Designing an antibody against the flagellar chaperone FliS

The binder covers a helical surface of FliS, a bacterial flagellar secretion chaperone. Isoleucines, leucines and a tyrosine share this surface with polar residues, an arginine and several acidic side chains. All structures and binding effects described here are predicted by computation, not measured in a laboratory.

Target sequence: MNRPNGYGQYKQVQINTASPGKLILLLYQGAIKSLKKSLDLMDRKDFGGKGDAIIKAQDILMELNMVLDHGAGEIAHSLQQIYLYAYKRLVVANLEMDRDAISEIVEILENLYEAWEEAVQKTEGIVPVPEPRVTSMSVTG

The binder is an antibody Fv, made of the variable domains of a heavy chain (HC) and a light chain (LC).

Starting sequences: VH: QVQLVQSGAEVKKPGASVKVSCKAFGYTSTKDYSHWVRQAPGQGLEWVGWIRPDNGETNYAQKFQGRVTMTRDTSISTAYMELSRLRSDDTAVYYCARPYNGHRFHLIWGQGTMVTVSS VL: DIQMTQSPSSVSASVGDRVTIACRASESIGALFNWYQQRPGKAPQLLIYAAILRASGVPSRFSGSGSGTDFTLTINSLQPEDFATYYCQQLNIQRLTFGGGTKLEIK

Here is the predicted structure of the unmutated complex.
């Protein structure tokens, strides 16, 4: 019976690790990069590669959803709904070869990345250890 | 640059019809809904309906069913809304709005068309 | 048909104040939710999309929160240009449904 070591270990680390800001930023960057790759592959008519790149981004969205600390407050629920929307949007975008839908999700993830980057910077220098909850992105001016 | 440009203001008598146009510039998607929304003086925004430019499919708010007809001419990238049997409470600014190139959340709005219905 | 209940209908505030506007959907709409700003004589302008995301060019003093049924717009440190009418909007069922609006007036 084959068990993929890397994927299984990665999932278990994701479940057991509180959502440190830097890990979340890396996940966003990976998803954005994979979706941009899918647009390029679609232009080159590499439809299998395009599908693989979209699925990789969807796997990252699932990982972002899994690491949400729903006890951390309202923001976690808002992010969950956005990740769910993005995942579902990409299912249809992949099937219909919808460039505009893929670009929409890239723009959403880029906006979230910027907000997360700002939030991580505000908590920088307070505590370097992993935090058990998602940092609020939209409550303070 | 994407833009929606609407026809000019109209003054009508009760019982007449009005047809407002909305020309789209810079759009690449044909599958987006083209919405019509109105706003009576001092009032909120009220959805009238939508048309899909690619196939002509329509959906109207129940309040306007039977009085509104939405059409399009894809050769000039223009959508139309016609409202018949006008009454004084149809006096409003009529906006067209549609998603920016398939981006579901981002609506681009026309400048609005004032329709005044008076005896 | 989804109803959007927006409150308050008007608010009077001073430059520098913090204002909070609420909107409730009659059923869950997830993140399919926008806030608009409308100045007199102008079309509505997108302010917040997907409940929490600022549209391009929107200052950071504007923030959105909520998901599902309960949504909030917060404006920190009001500026003179913020005195306008604000509308919430849902997109969950491929039609546009707007809240009744909140007129923000200078005290």
């Amino acid at each position: 019976m084959n068990r993929p070591n890397g994927y299984g270990q990665y999932k278990q680390v994701q479940i057991n690790t509180a959502s440190p800001g830097k890990l979340i930023l890396l996940l966003y960057q990976g998803a954005i990069k994979s979706l941009k790759k899918s647009l390029d592959l679609m232009d080159r008519k590499d439809f299998g590669g395009k599908g693989d790149a979209i699925i990789k981004a969807q796997d990252i969205l699932m990982e972002l959803n899994m690491v949400l600390d729903h006890g951390a407050g309202e923001i976690a629920h808002s992010l969950q709904q956005i990740y769910l929307y993005a995942y579902k949007r990409l299912v249809v975008a992949n099937l219909e070869m919808d460039r505009d839908a893929i670009s929409e999700i890239v723009e959403i993830l880029e906006n979230l990345y910027e907000a997360w980057e700002e939030a991580v910077q505000k908590t920088e220098g307070i505590v370097p250890v992993p935090e058990p909850r998602v940092t609020s992105m939209s409550v303070t001016g | 640059q994407v833009q929606l440009v609407q026809s000019g203001a109209e003054v009508k008598k009760p019982g007449a019809s009005v047809k407002v146009s909305c020309k789209a510039f810079g759009y690449t998607s044909t599958k987006d809904y083209s919405h019509w929304v109105r706003q009576a003086p001092g009032q909120g925004l009220e959805w009238v309906g939508w048309i899909r430019p690619d196939n002509g499919e329509t959906n109207y708010a129940q309040k306007f069913q039977g009085r509104v007809t939405m059409t399009r001419d894809t050769s000039i990238s223009t959508a139309y809304m016609e409202l018949s049997r006008l009454r004084s409470d149809d006096t409003a600014v009529y906006y067209c709005a549609r998603p920016y190139n398939g981006h579901r959340f981002h609506l681009i709005w026309g400048q609005g068309t004032m329709v005044t219905v008076s005896s | 048909d989804i109803q959007m209940t927006q409150s308050p209908s008007s608010v009077s505030a001073s430059v520098g104040d913090r204002v909070t506007i609420a909107c409730r959907a009659s059923e869950s709409i997830g993140a399919l939710f926008n806030w608009y700003q409308q100045r007199p004589g102008k079309a509505p302008q997108l302010l917040i999309y997907a409940a929490i995301l600022r549209a391009s060019g929107v200052p950071s003093r504007f923030s959105g929160s909520g998901s599902g049924t309960d949504f909030t717009l917060t404006i920190n440190s009001l500026q003179p240009e913020d005195f306008a009418t604000y509308y919430c909007q849902q997109l969950n069922i491929q039609r546009l449904t707007f809240g009744g609006g909140t007129k923000l007036e200078i005290k």

Numbering is sequential along each chain. Binder residues carry HC or LC, and unprefixed residues belong to FliS. Each design is built on, and compared with, the best so far, called the template.

In the starting template, HC His103 rests against Glu104 and hydrogen-bonds to Glu107, while HC Phe105 contacts Tyr85 and Ile108. Do HC H103R and HC F105K together improve affinity?

Result: No, predicted affinity drops sharply, and no reliable pose emerges. Placing a charge where a phenyl ring meets nonpolar surface is a plausible cause, but this design cannot separate the two substitutions.

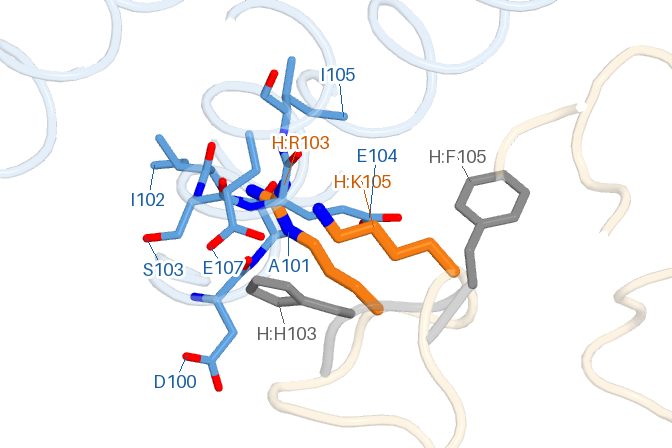
HC H103R and HC F105K on the template's pose near Asp100, Glu104 and Glu107, with old side chains gray, new ones orange and target residues blue. In every panel, a dashed line is a polar contact in that particular model; a bond that most other predictions lack is treated as absent in the text.

LC Ile52, in CDR-L2, lies against Ser78 and Ile82. Does LC I52V make a better binder?

Result: No, a far worse one is predicted. Valine keeps Ser78 but loses Ile82, and HC Arg104 loses its backbone hydrogen bond to Glu104. Being one carbon shorter probably leaves a gap in the packing.

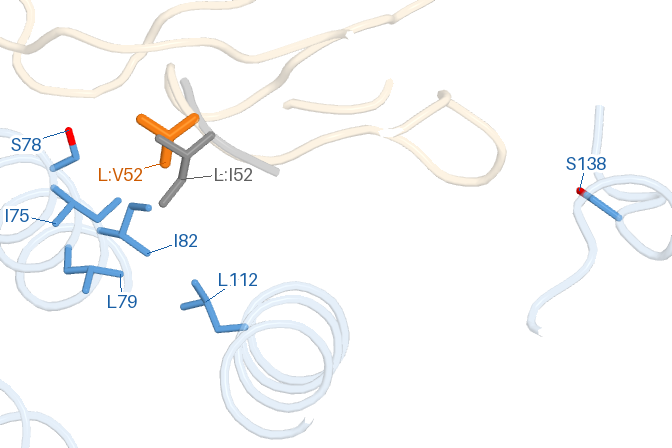
LC I52V beside Ser78, Leu79 and Ile82.

The framework residue LC Tyr49 hydrogen-bonds to Asn111. How would you characterise the impact of LC Y49E on the bound state?

Result: The modelled bound state is greatly destabilised, with no convincing placement of the antibody. Glutamate likely cannot replace tyrosine's ring and reach, and nearby Glu104 and Glu107 may repel it.

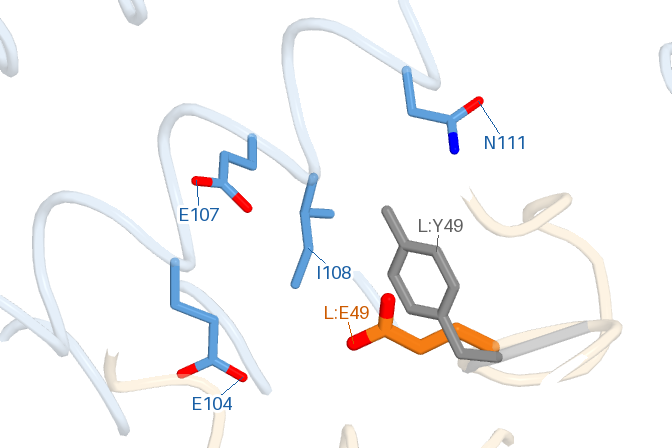
LC Y49E on the template's pose, near Glu104, Glu107 and Asn111.

LC Gly30, in CDR-L1, grazes Gln81, and LC Arg54, in CDR-L2, has a backbone hydrogen bond to Asn111. Can you tell whether LC G30E with LC R54G improves affinity?

Result: Predicted affinity drops steeply. LC Glu30 gains a salt bridge with Lys88 and LC Gly54 keeps the backbone bond, but the pose shifts and HC Arg104 loses its bond to Glu104. Either substitution may disturb the shape of its loop.

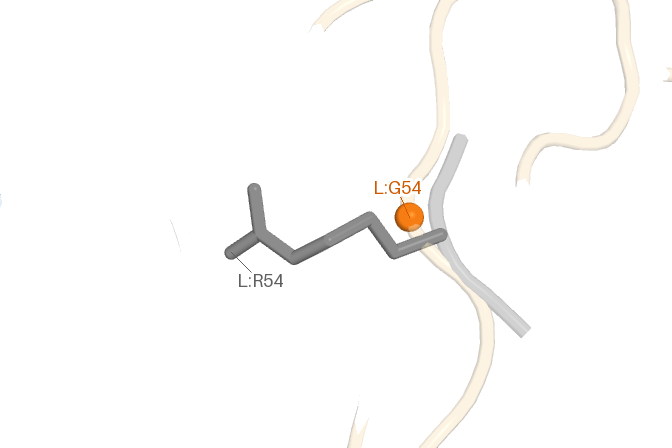
LC R54G, with no target residue close enough to draw.

HC Tyr100, in CDR-H3, has no lasting target contact, while LC Ala31, in CDR-L1, touches Gln81. Do HC Y100K and LC A31P make a better binder?

Result: Yes, they are predicted to, and both enter the template. HC Lys100 also lacks a steady contact, but LC Pro31 nestles against Gln81, Ile82 and Tyr85. The pose shifts, bringing HC His103 onto Ser103 and costing HC Arg104 its bond to Glu104. Proline's ring may add packing and stiffen the loop, though neither substitution is tested alone.

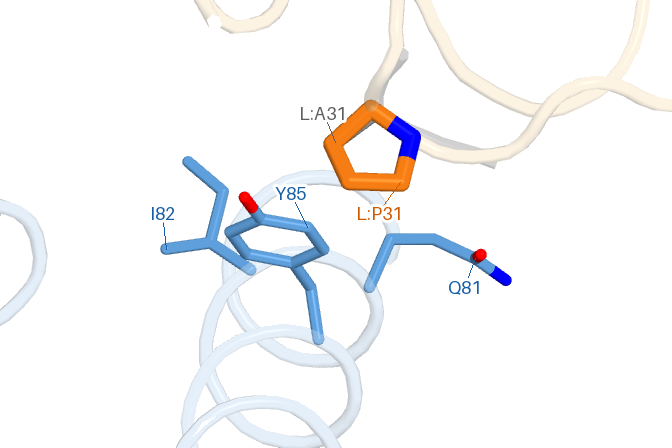
LC A31P beside Gln81, Ile82 and Tyr85.

LC Leu53, in CDR-L2, sits against Ile82, Asn111 and Leu112. What does LC L53N do to the bound state?

Result: The computed bound state is strongly destabilised, and the pose becomes uncertain. Asparagine is near leucine in size, but its polar amide probably suits this largely hydrophobic patch poorly.

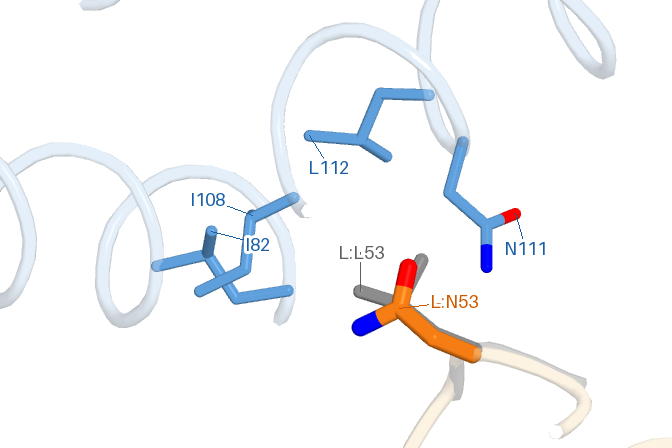
LC L53N on the template's pose, near Ile82, Ile108, Asn111 and Leu112.

LC Leu32, in CDR-L1, leans on Tyr85. Does LC L32I improve affinity?

Result: No, predicted affinity drops. Isoleucine only brushes Tyr85, and other contacts disappear, including that of LC Pro31 with Ile82. Branching closer to the backbone probably fits the aromatic ring less well.

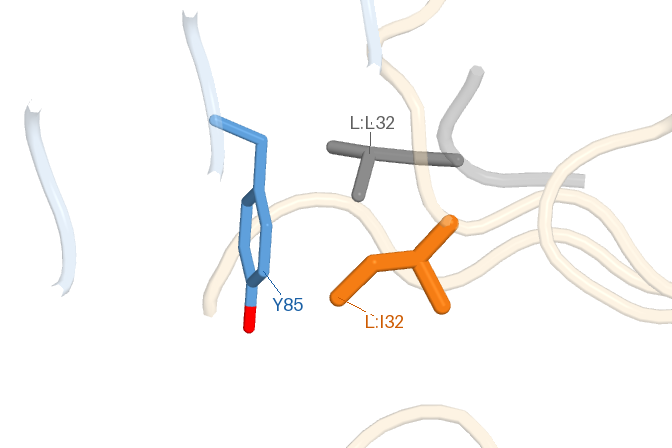
LC L32I beside Tyr85, with the template laid onto the new pose.

LC Pro31 contacts Gln81, Ile82 and Tyr85, and LC Tyr49 bonds to Asn111. Do LC P31N and LC Y49N make a better binder?

Result: No, the prediction is a much worse one, without a dependable pose. Two small amides probably cannot supply the packing and reach of the rings they replace, although each one's share of the loss is unknown.

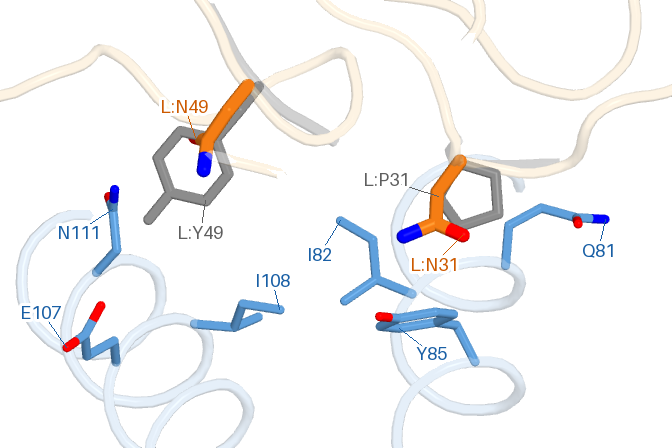
LC P31N and LC Y49N on the template's pose, near Gln81, Ile82, Tyr85 and Asn111.

HC His106, in CDR-H3, just skims Glu107. How does HC H106S affect the bound state?

Result: Its predicted stability is about the same, and the template keeps histidine. Serine makes no steady contact, and LC Pro31 slips off Ile82. The glancing touch on Glu107 seems to contribute little.

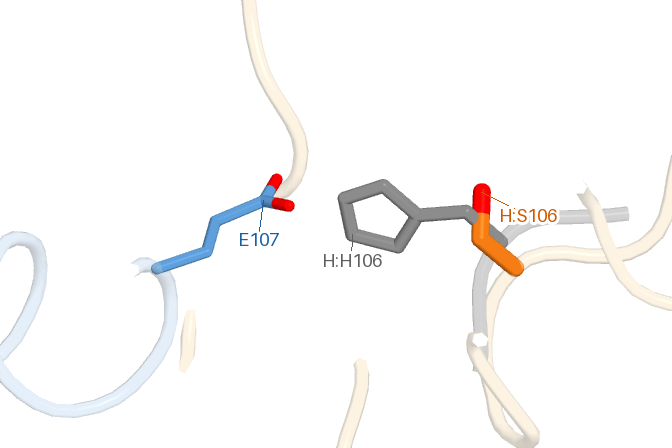
HC H106S beside Glu107.

HC Lys31, in CDR-H1, grazes Asp98, while HC Arg104, in CDR-H3, lies against the similarly charged Arg89. Would you expect HC K31F with HC R104Y to improve affinity?

Result: Computed affinity falls a long way, and no trustworthy pose is found. Any relief of charge repulsion is apparently outweighed, perhaps because one or both aromatic rings fit badly.

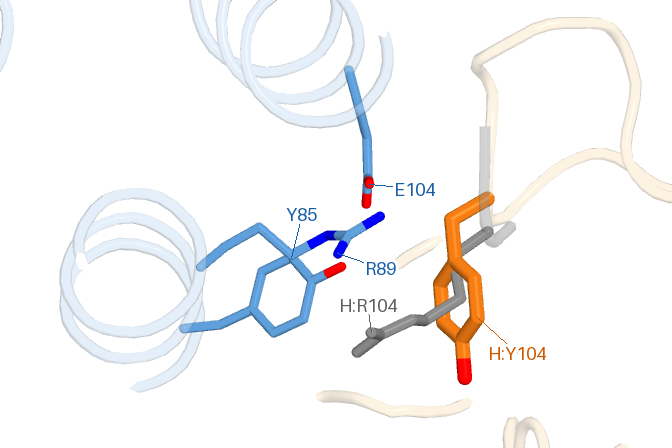
HC R104Y on the template's pose, near Tyr85, Arg89 and Glu104.

LC Ile29, in CDR-L1, makes no consistent contact with FliS. Does LC I29V make a better binder?

Result: No, it is predicted to be much the same, and the template stands. Valine also stays off the target, so this small trim is probably easy to absorb.

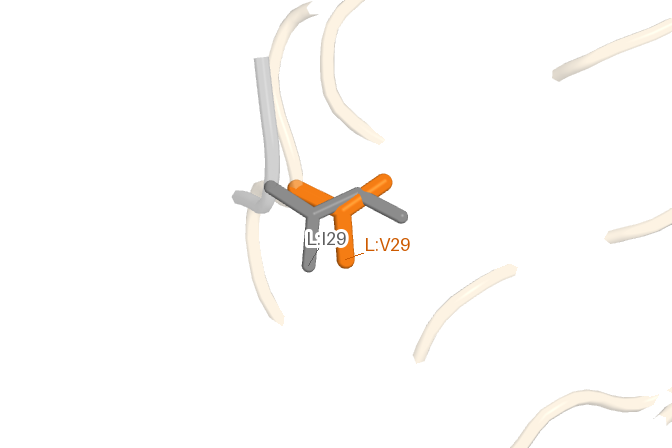
LC I29V, with no target residue close enough to draw.

LC Gly30 lightly touches Gln81. How would you describe the effect of LC G30Q on the bound state?

Result: The modelled bound state is destabilised. Glutamine still only grazes Gln81, and the pose shifts, as it does in the design containing LC G30E. The contacts do not explain the loss, though the loop may need glycine's backbone freedom.

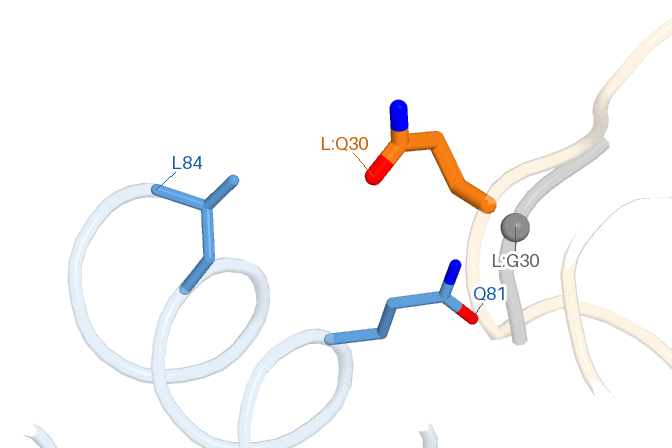
LC G30Q beside Gln81 and Leu84.

HC His103, in CDR-H3, now rests on Ser103, Glu104 and Glu107. Does HC H103R alone improve affinity?

Result: Yes, predicted affinity improves, and this design becomes the template. Arginine forms salt bridges with Asp100 and Glu107 while lying against Glu104, so its length and positive charge appear to suit this acidic patch. HC Arg104 leaves Arg89 for Tyr85 and regains its backbone bond to Glu104, and LC Ser67 bonds to His77. This points to HC F105K as the trouble in the first design, although the templates differ.

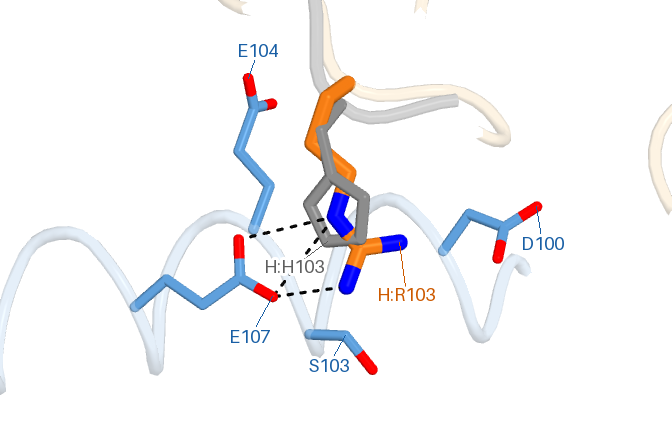
HC H103R beside Asp100, Ser103, Glu104 and Glu107.

HC Arg103 pairs with Asp100 and Glu107. Does HC R103D make a better binder?

Result: No, a far worse one is expected. The salt bridges vanish, aspartate faces the like charges of Glu104 and Glu107, and HC Arg104 returns toward Arg89. The reversal supports the idea that this position works through complementary charge.

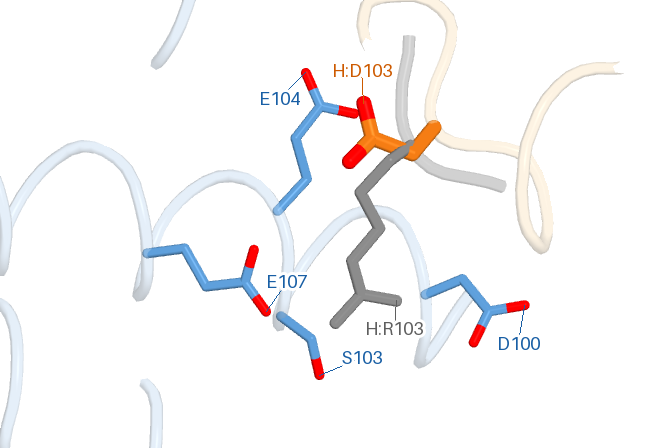
HC R103D beside Asp100, Ser103, Glu104 and Glu107.

HC Gly102, in CDR-H3, has a backbone hydrogen bond to Arg89. What is the impact of HC G102T on the bound state?

Result: The bound state is predicted to be severely destabilised. The hydrogen bond survives, so the contacts offer no explanation. Branched threonine may strain a loop shape that glycine adopts easily.

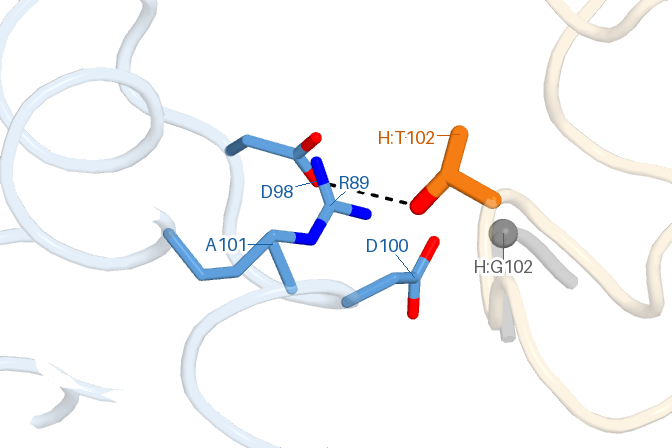
HC G102T beside Arg89, Asp98, Asp100 and Ala101.

In the present template, HC His106 has no steady target contact. Does HC H106S improve affinity here?

Result: No, predicted affinity drops heavily. Serine also stays clear of FliS, yet the pose shifts, parting HC Gly102 from Arg89, HC Arg104 from Tyr85 and LC Ala50 from Ile82. Since the same substitution is neutral in the earlier template, histidine may support the loop arrangement that comes with HC Arg103.

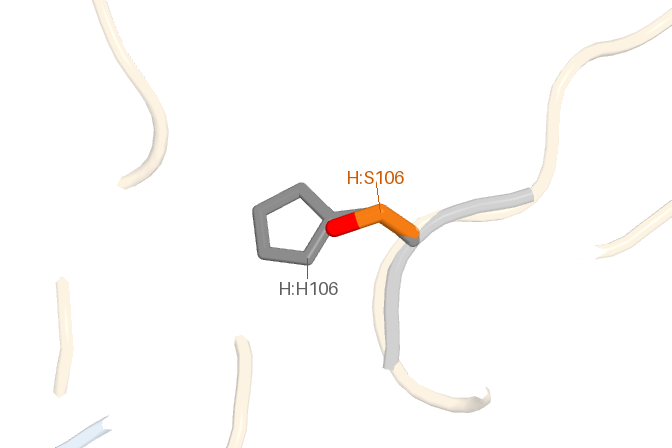
HC H106S, with the template laid onto the new pose and no target residue close enough to draw.

LC Tyr49 still hydrogen-bonds to Asn111. Does LC Y49M make a better binder?

Result: No, the modelled binder is far worse. Methionine finds no lasting contact, the pose shifts, and the salt bridge to Asp100 and framework bonds to Glu74 and His77 are lost. Since an uncharged replacement also fares badly, tyrosine's rigid ring and hydroxyl are probably what matter.

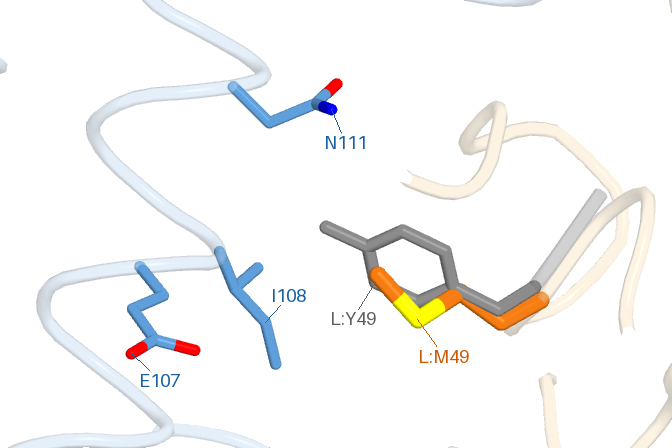
LC Y49M beside Glu107, Ile108 and Asn111.

The best design overall carries HC Y100K, HC H103R and LC A31P. It is predicted to bind far better than the starting antibody, with a confidently modelled interface.

Final sequences: VH: QVQLVQSGAEVKKPGASVKVSCKAFGYTSTKDYSHWVRQAPGQGLEWVGWIRPDNGETNYAQKFQGRVTMTRDTSISTAYMELSRLRSDDTAVYYCARPKNGRRFHLIWGQGTMVTVSS VL: DIQMTQSPSSVSASVGDRVTIACRASESIGPLFNWYQQRPGKAPQLLIYAAILRASGVPSRFSGSGSGTDFTLTINSLQPEDFATYYCQQLNIQRLTFGGGTKLEIK

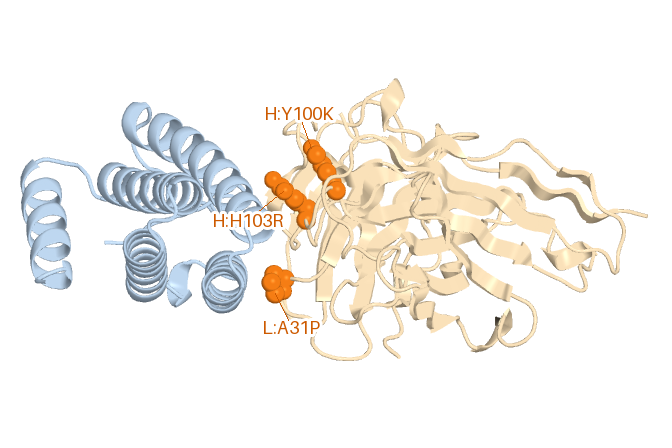
The whole final complex, with FliS pale blue, the binder pale orange and the side chains that differ from the start as orange spheres.

On this surface of FliS, the predictions favour a long, positive side chain at HC 103, reaching Asp100 and Glu107, beside close nonpolar packing on Ile82, Tyr85, Ile108 and Leu112. That packing comes from LC Leu32, LC Ala50, LC Ile52 and LC Leu53, along with LC Pro31 and HC Phe105, whose positions are varied only in paired substitutions. Hydrogen bonds surround it, notably from LC Tyr49 to Asn111 and between CDR-H3 and Arg89 and Glu104.

The predictions also favour keeping glycine at HC 102 and LC 30, tyrosine at LC 49, and histidine at HC 106 once HC Arg103 is present. They argue against negative charge facing the acidic patch, polar groups on the hydrophobic one, and even small changes of length or branching at LC 52 and LC 32.